# Side-chain recognition of a DUF2442 protein by a nanobody

The target is a DUF2442 domain-containing protein from Pseudomonadota, or possibly one domain of it: MFPDVIAVETLPDYCLLLTFANNEQKRFDMKPYLHATVFQPLKDPNIFNRAHVDYGTVAWSDDIDIAPETLYSLSV

The starting binder is a nanobody (VHH) of 120 residues: QVQLQESGGGSVQAGGSLRLSCVASGSLSNDWFMDWYRQAPGKQRELVAGIYDDGSTFYGDFVKGRFTISRDNAKNTVYLQMDSLKPEDTAVYYCAAIDVGGKYRLEVYWGHGTQVTVSS

This is the structural model for those sequences.
């Protein structure tokens, strides 16, 4: 079981600052994943900056999100 | 269900080389790629290298041309060639499969890790 994301803030260079329900704050670097077709729209900063919490994880739209386990496992 | 198995770790002297392998088995979507991460004791896990399905690659800043990632799609295997190893490369190295197929959700699957130890 991985803690839910309760807050997200976008940082320069396609990074996210995440706050988790266990009070940890971690950074997630999205750059490696922007090569995937579904995530290529996020290269536009106007789209990337729309990151928001949705059902305990981070989403940019109804169609684009990241699993909570992925965020917790890959954030530092 | 995806399963990943790393191999090729071990102990080497500084300046030496190792070749890590990661074999993927199980059900992945049509749209996935493979990364190598590492974690030294007391440190955060960090990205080493990744390779996409189109063959393009990326590397963490600390690699500085010393490591090369490659894949053999016929064997569902990804390799990490590690040259000019330094003591600071000592860590457990994990492969990760990044699956992007299931309705636009990024999901990660982790291997068990393989130890790399570099002596002075």
């Amino acid at each position: 079981m991985f803690p839910d994301v309760i807050a997200v803030e976008t940082l320069p260079d396609y990074c996210l600052l995440l706050t988790f329900a266990n009070n940890e704050q971690k950074r997630f670097d999205m750059k490696p994943y922007l090569h995937a077709t579904v995530f290529q729209p996020l290269k536009d900063p106007n789209i990337f900056n729309r990151a928001h919490v949705d059902y305990g994880t981070v989403a940019w739209s109804d169609d684009i999100d990241i699993a909570p386990e992925t965020l917790y496992s890959l954030s530092v | 269900q995806v399963q990943l198995q790393e191999s090729g770790g071990g102990s080497v002297q500084a300046g030496g080389s190792l070749r890590l392998s990661c074999v993927a088995s199980g059900s992945l979507s049509n749209d996935w790629f493979m990364d190598w991460y590492r974690q030294a004791p007391g440190k955060q896990r960090e990205l080493v290298a990744g390779i996409y399905d189109d063959g393009s690659t990326f590397y963490g800043d600390f690699v500085k041309g010393r490591f090369t990632i490659s894949r053999d799609n016929a064997k569902n295997t990804v390799y990490l060639q590690m040259d000019s190893l330094k003591p600071e490369d000592t860590a457990v190295y994990y492969c990760a499969a990044i699956d992007v197929g299931g309705k636009y959700r990024l999901e990660v699957y982790w291997g068990h890790g393989t130890q790399v130890t570099v002596s002075s």

Numbering is sequential along each chain and follows no antibody scheme. On the target, the site includes a largely helical stretch from Met30 to Phe39, an acidic loop and strand from Asp62 to Ile66, and the segment from Ala67 to Val76. The starting binder faces the first stretch with all three CDRs, runs CDR3 along the strand, and reaches the last segment with CDR3 and framework residues.

All structures and outcomes here are computed rather than measured, each effect coming from a comparison of predicted interfaces. Every variant is compared with the parent sequence, meaning the best design up to that point. Mutations are always in the binder.

1. Asp31Glu in CDR1 and Tyr104Asn in CDR3 together give a large predicted gain. Asp31 has no steady contact, whereas the longer Glu31 packs on target Ala36 and Thr37 and hydrogen-bonds to both the side chain and backbone of Thr37. Asn104 retains the tyrosine's packing on target Val38, replaces packing on Asp63 with a hydrogen bond to its backbone, and pairs backbone to backbone with Asp65. Better polar complementarity at either position could explain the gain. Both mutations enter the parent sequence.

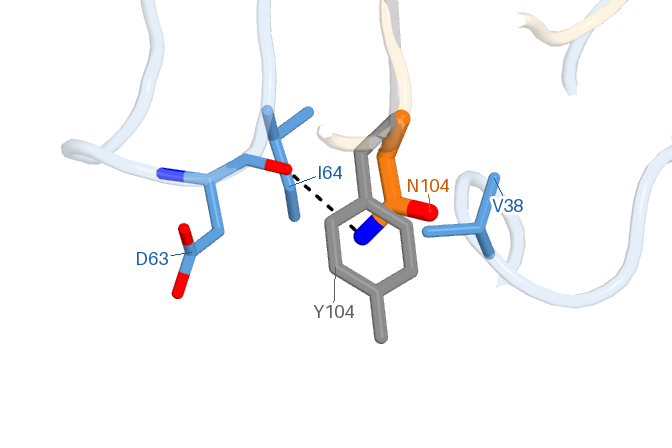
Tyr104Asn beside target Val38, Asp63 and Ile64, with the old side chain gray, the new one orange and target residues blue. Only one of the repeated predictions is pictured each time, with dashes for its possible hydrogen bonds; the text goes by what most predictions agree on, which may be fewer bonds.

2. With Phe58Val in CDR2 and Glu107Arg in CDR3, the modelled interaction gets weaker. Phe58 packs on target Pro32, a favorable pairing of aromatic and proline rings that the short valine does not maintain. Position 107 only grazes target Ala67 and Thr70 with either charge. Binder Phe33 also loses target His35, and binder Asn104 loses its backbone pairing with Asp65. The parent sequence is kept.

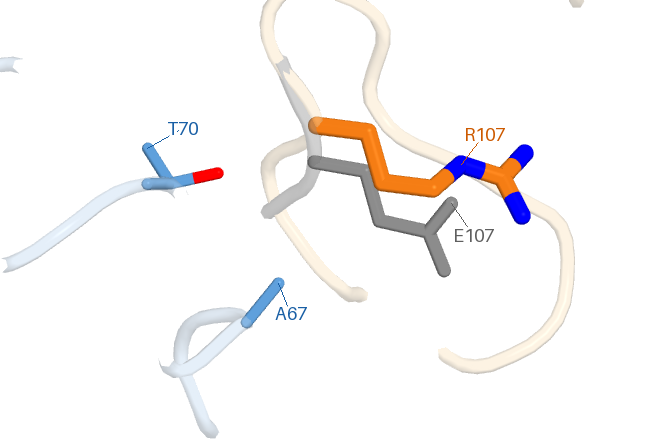
Glu107Arg with target Ala67 and Thr70.

3. Glu107Arg and Val108Leu, both in CDR3, leave the modelled interface essentially unchanged. Arg107 again lies at the margin. Leu108 still packs on target Thr70 and Leu74 but lacks the valine's Glu69 contact and backbone hydrogen bond to Thr70, while nearby contacts are both gained and lost. This tolerance of Arg107 suggests, without proving, that Phe58Val causes the preceding loss. Neither mutation is retained.

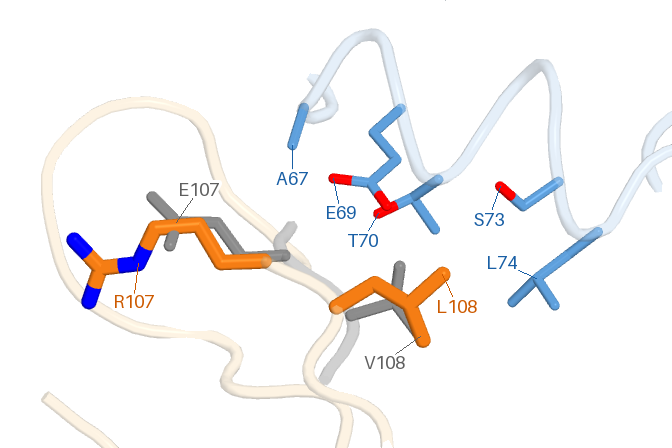
Val108Leu and Glu107Arg with target Ala67, Glu69, Thr70, Ser73 and Leu74.

4. Phe33Ile in CDR1 with Ser56Ala in CDR2 produces no appreciable predicted change. The binder's Phe33 packs on the target's Tyr33, His35 and Ala36, of which isoleucine keeps only Tyr33. Ala56, however, packs on target His35, which serine hardly reaches. New contacts from binder framework residues Tyr37, Gln44 and Leu47 may also offset losses in the loops. The parent sequence stands.

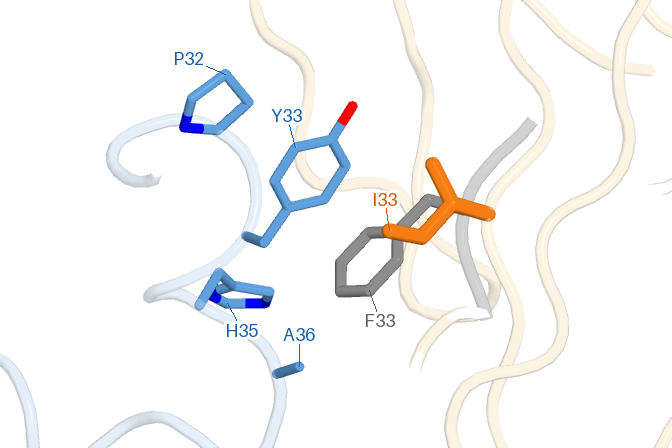
Phe33Ile with target Pro32, Tyr33, His35 and Ala36.

5. The modelled interface improves with Tyr52Ala and Phe58Tyr, both in CDR2. Alanine gives up the packing of Tyr52 on target Pro32 and His35, while Tyr58 preserves the aromatic contact with Pro32. Binder Phe33 now packs on Pro32 as well, so removing a bulky neighbor may let that ring settle closer. The contacts alone do not clearly account for the gain. Both mutations are carried forward.

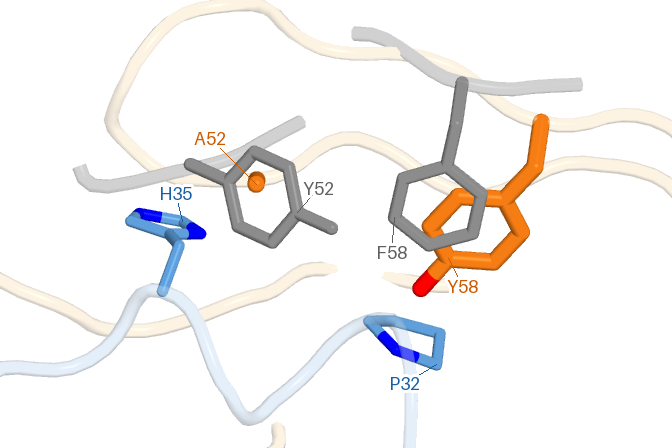
Tyr52Ala and Phe58Tyr with target Pro32 and His35.

6. A large predicted loss follows Val100Met and Lys103Val in CDR3. In the parent sequence, Val100 packs on target Val38 and Phe39, and Lys103 lies loosely beside Asp63, Ile64 and Asp65. The variant has no reliably predicted binding mode, so its contacts cannot be interpreted. Methionine may be too long for the nonpolar patch, or removing a positive charge near the aspartates may be costly. The pair is discarded.

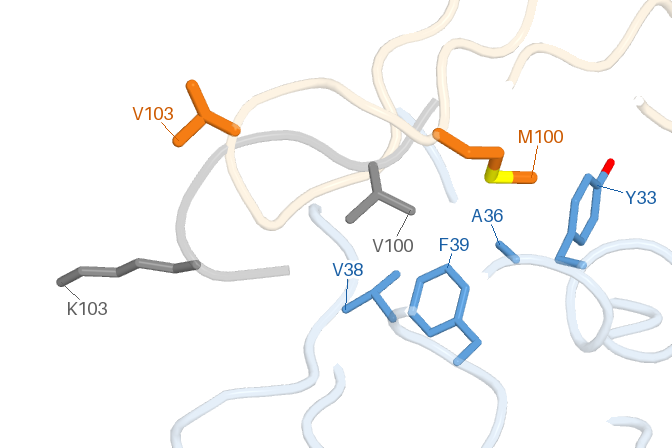
The Val100Met and Lys103Val variant, with target Tyr33, Ala36, Val38 and Phe39 drawn.

7. Ser56Tyr in CDR2 and Lys103Arg in CDR3 make the modelled interaction stronger. Serine has no steady contact here, but the tyrosine ring packs on target His35. Arginine keeps the positive charge beside the acidic loop and adds a hydrogen bond to the backbone of target Asp62. Further hydrogen bonds form from binder Asp35 to target Tyr33 and from binder Trp110 to target Ser73. The two contributions cannot be separated, and both mutations join the parent sequence.

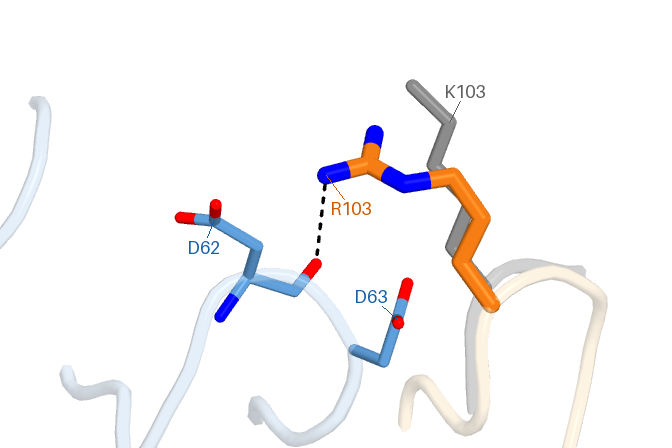
Lys103Arg with target Asp62 and Asp63.

8. Under Ile98Phe and Leu106Phe in CDR3, the modelled interface deteriorates sharply. Leu106 nestles among target Met30, Tyr33, Phe39, Ile66 and Thr70, with its backbone hydrogen-bonded to Asp65, Ala67 and Thr70. Phe106 loses Met30, Tyr33 and the backbone pairing with Asp65 and Ala67. Phe98 adds target Leu74 to the existing Tyr33 contact, but binder Val100 comes away from Val38 and Phe39. The rigid rings probably crowd the loop out of its close fit, and neither is kept.

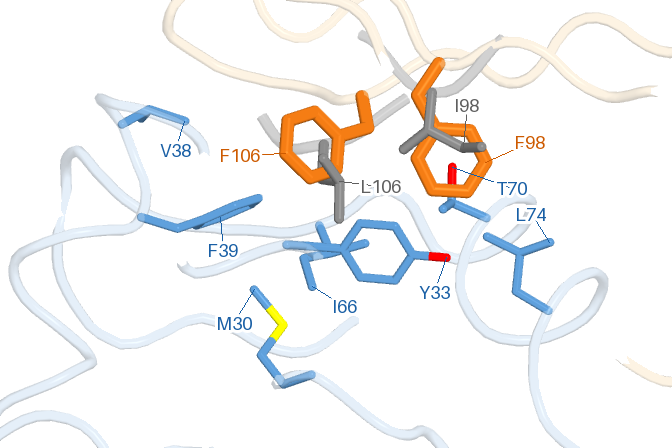
Leu106Phe and Ile98Phe with target Met30, Tyr33, Val38, Phe39, Ile66, Thr70 and Leu74.

9. Asp35Tyr in CDR1 and Ile98Val in CDR3 bring a large predicted loss. The binder's Asp35 hydrogen-bonds to target Tyr33, whereas its replacement packs on that ring and bonds to the backbone of Pro32. Val98 still touches target Tyr33, but binder Phe33 no longer does, and the bond from binder Trp110 to Ser73 disappears. A small hydrogen-bond acceptor may suit position 35 better than another ring, although the shorter residue at 98 could also contribute. The parent sequence is unchanged.

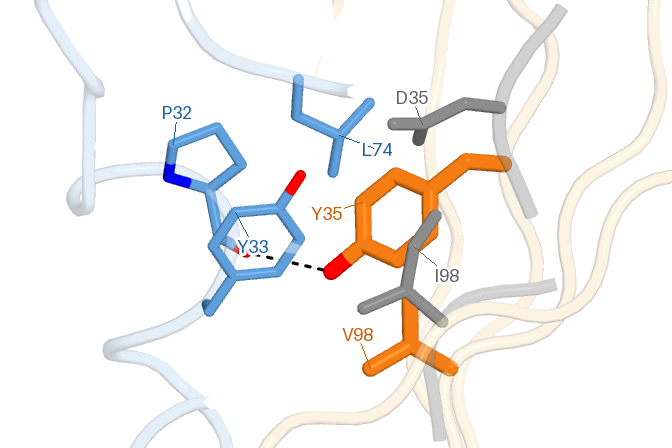
Asp35Tyr and Ile98Val with target Pro32, Tyr33 and Leu74.

10. The modelled interaction becomes much weaker with Asp54Asn in CDR2 and Val100Leu in CDR3. Locally little changes: position 54 still brushes target His35, and Leu100 packs on target Val38 and Phe39 as valine does. Elsewhere, binder Leu106 loses Met30, and the hydrogen bonds from binder Asp35 and Trp110 vanish. A longer side chain at 100 may shift the binder, which would also fit the methionine variant, though neither mutation is tested alone. This variant is dropped.

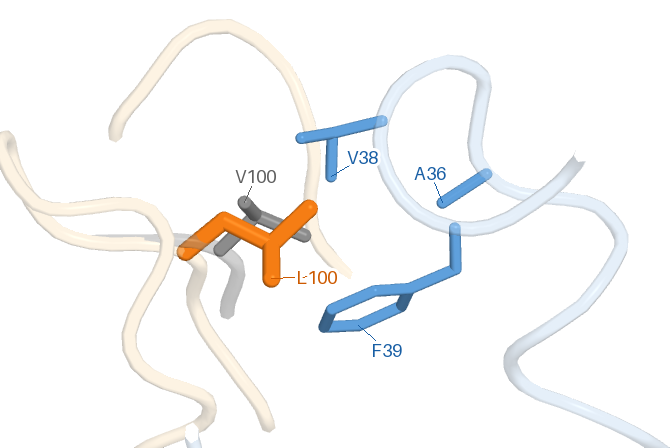
Val100Leu with target Ala36, Val38 and Phe39.

11. Asp54Phe and Tyr58Phe in CDR2 yield a predicted gain. Phe54 packs on target His35 and Ala36, where aspartate makes only glancing contact with the histidine. Position 58 returns to its starting residue and stays on target Pro32, so that contact needs no hydroxyl. Binder Glu31 also gains a hydrogen bond to the backbone of Val38. The added nonpolar packing at 54 is a plausible source of the gain, and both mutations are adopted.

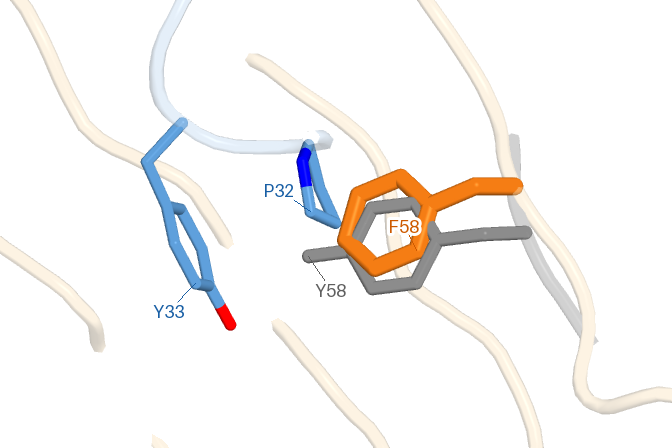
Tyr58Phe with target Pro32 and Tyr33.

12. Combining Phe58Ile in CDR2 with Arg105Lys in CDR3 makes the modelled interface deteriorate markedly. Isoleucine, like valine before it, fails to hold target Pro32. Arg105 packs on target Asp65 and Ala67 and forms a salt bridge with Asp65. Lysine loses that bridge despite its charge, instead packing on Val38, Phe39 and Asp65 and pairing its backbone with Ala67. Binder Glu31, Phe33 and Asp35 lose contacts too. Either mutation could be responsible, and neither is retained.

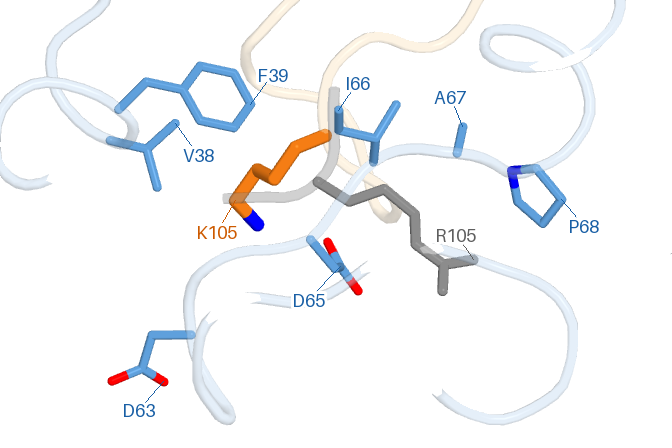
Arg105Lys with target Val38, Phe39, Asp63, Asp65, Ile66, Ala67 and Pro68.

13. Phe54Tyr in CDR2 and Arg105Asn in CDR3 also give a large predicted loss. Tyr54 largely withdraws from target His35 and Ala36. Asn105 packs on target Val38 and Phe39 and hydrogen-bonds to Asp63, Asp65 and Ala67, but cannot form the salt bridge, and binder Val100 loses Val38. The similar shift with lysine suggests that arginine helps hold CDR3 in register, and that extra hydrogen bonds need not compensate for rearranging it. The parent sequence remains.

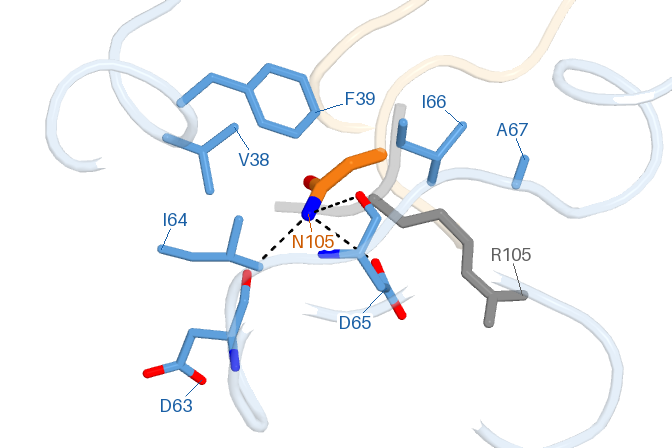
Arg105Asn with target Val38, Phe39, Asp63, Ile64, Asp65, Ile66 and Ala67.

14. With Leu106Tyr and Glu107Asn in CDR3, the modelled interaction gets far weaker. Tyr106 abandons the leucine's pocket and backbone hydrogen bonds, lying instead on target Met1, Phe2 and Glu69. Asn107, unlike the marginal glutamate, packs on target Ala67 and bonds to Glu69 and Thr70, while binder Arg105 moves to Phe2 and Asp4. These contacts indicate a displaced binding mode, plausibly because the pocket cannot accommodate tyrosine. Both mutations are set aside.

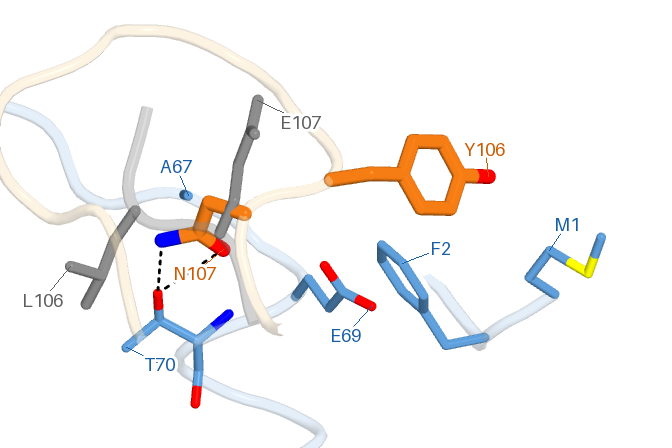
Leu106Tyr and Glu107Asn with target Met1, Phe2, Ala67, Glu69 and Thr70, the parent binder superimposed on the new pose.

15. Pairing Leu106Tyr with Val108Ser in CDR3 results in a severe predicted loss. No dependable arrangement of the complex emerges, so new contacts cannot be assigned. Serine offers less nonpolar surface than Val108, which packs on target Glu69 and Thr70. Still, every variant with an aromatic ring at 106 fares badly, whatever accompanies it, which points to a preference for leucine. The parent sequence is kept.

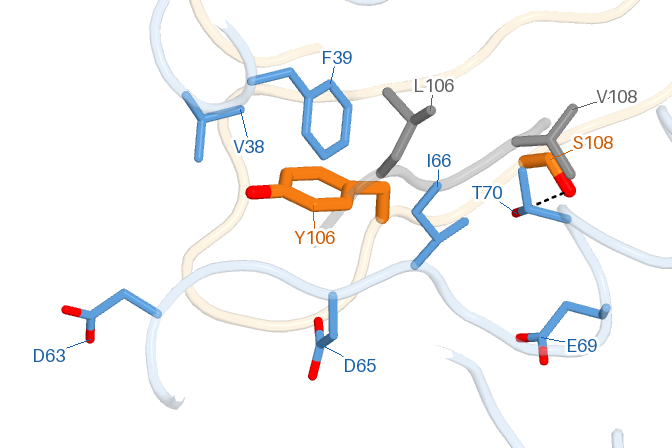
Leu106Tyr and Val108Ser with target Val38, Phe39, Asp63, Asp65, Ile66, Glu69 and Thr70.

16. The modelled interface deteriorates substantially with Phe33Tyr in CDR1 and Arg103Lys in CDR3. The new tyrosine keeps the packing on target Pro32 and Tyr33, but trades packing on Ala36 for hydrogen bonds to the backbones of Pro32 and Ala36. Binder Glu31 loses its bond to Val38. Arg103 now only skims target Asp62, Asp63 and Ile64, and lysine skims Asp63 alone. These modest changes do not explain the size of the loss. Neither mutation is kept.

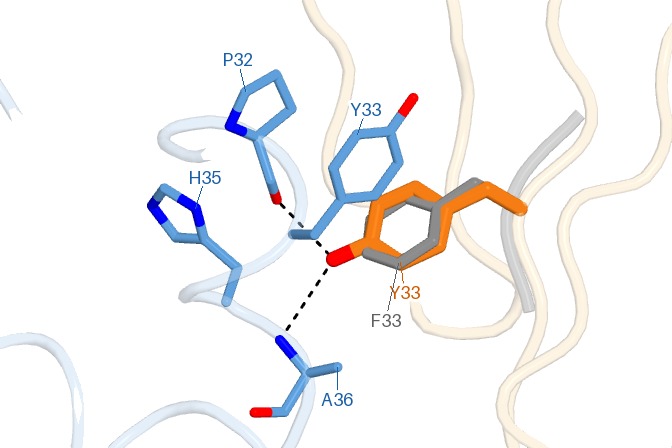
Phe33Tyr with target Pro32, Tyr33, His35 and Ala36.

The best design overall is variant 11, which differs from the start by Asp31Glu, Tyr52Ala, Asp54Phe, Ser56Tyr, Lys103Arg and Tyr104Asn. Its modelled interaction is much stronger than that of the start, and its interface is predicted with confidence.

Its sequence is: QVQLQESGGGSVQAGGSLRLSCVASGSLSNEWFMDWYRQAPGKQRELVAGIADFGYTFYGDFVKGRFTISRDNAKNTVYLQMDSLKPEDTAVYYCAAIDVGGRNRLEVYWGHGTQVTVSS

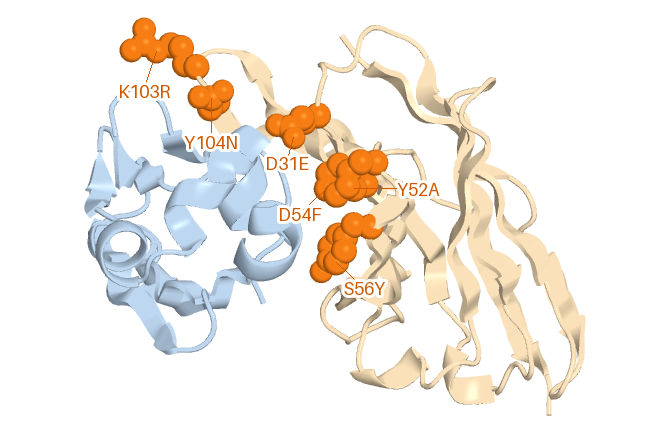
The final complex, with the target pale blue, the binder pale orange and side chains that differ from the start as orange spheres.

Because the mutations come in pairs, the preferences of individual positions are inferences. At the center of the site, the predictions favor a closely fitted aliphatic CDR3: Leu106 in the pocket around target Met30, Tyr33, Phe39 and Ile66, Val100 on target Val38 and Phe39, and Ile98 on target Tyr33. Along the acidic edge they favor Asn104 bonded to the target backbone, Arg105 paired with target Asp65, and arginine at 103. Binder Val108 and Trp110 cover the helix from target Glu69 to Leu74.

Around target Pro32, His35 and Ala36, the predictions favor aromatic binder residues at 54, 56 and 58, a nonpolar residue at 33 and a small one at 52. Polar support comes from binder Glu31 reaching target Thr37 and binder Asp35 bonding to target Tyr33. The changes to avoid, on this computed evidence, are rings at 106 or 35, longer side chains at 100, branched aliphatic residues at 58, and lysine or asparagine at 105. Even an added hydroxyl at 33 or 54 warrants caution.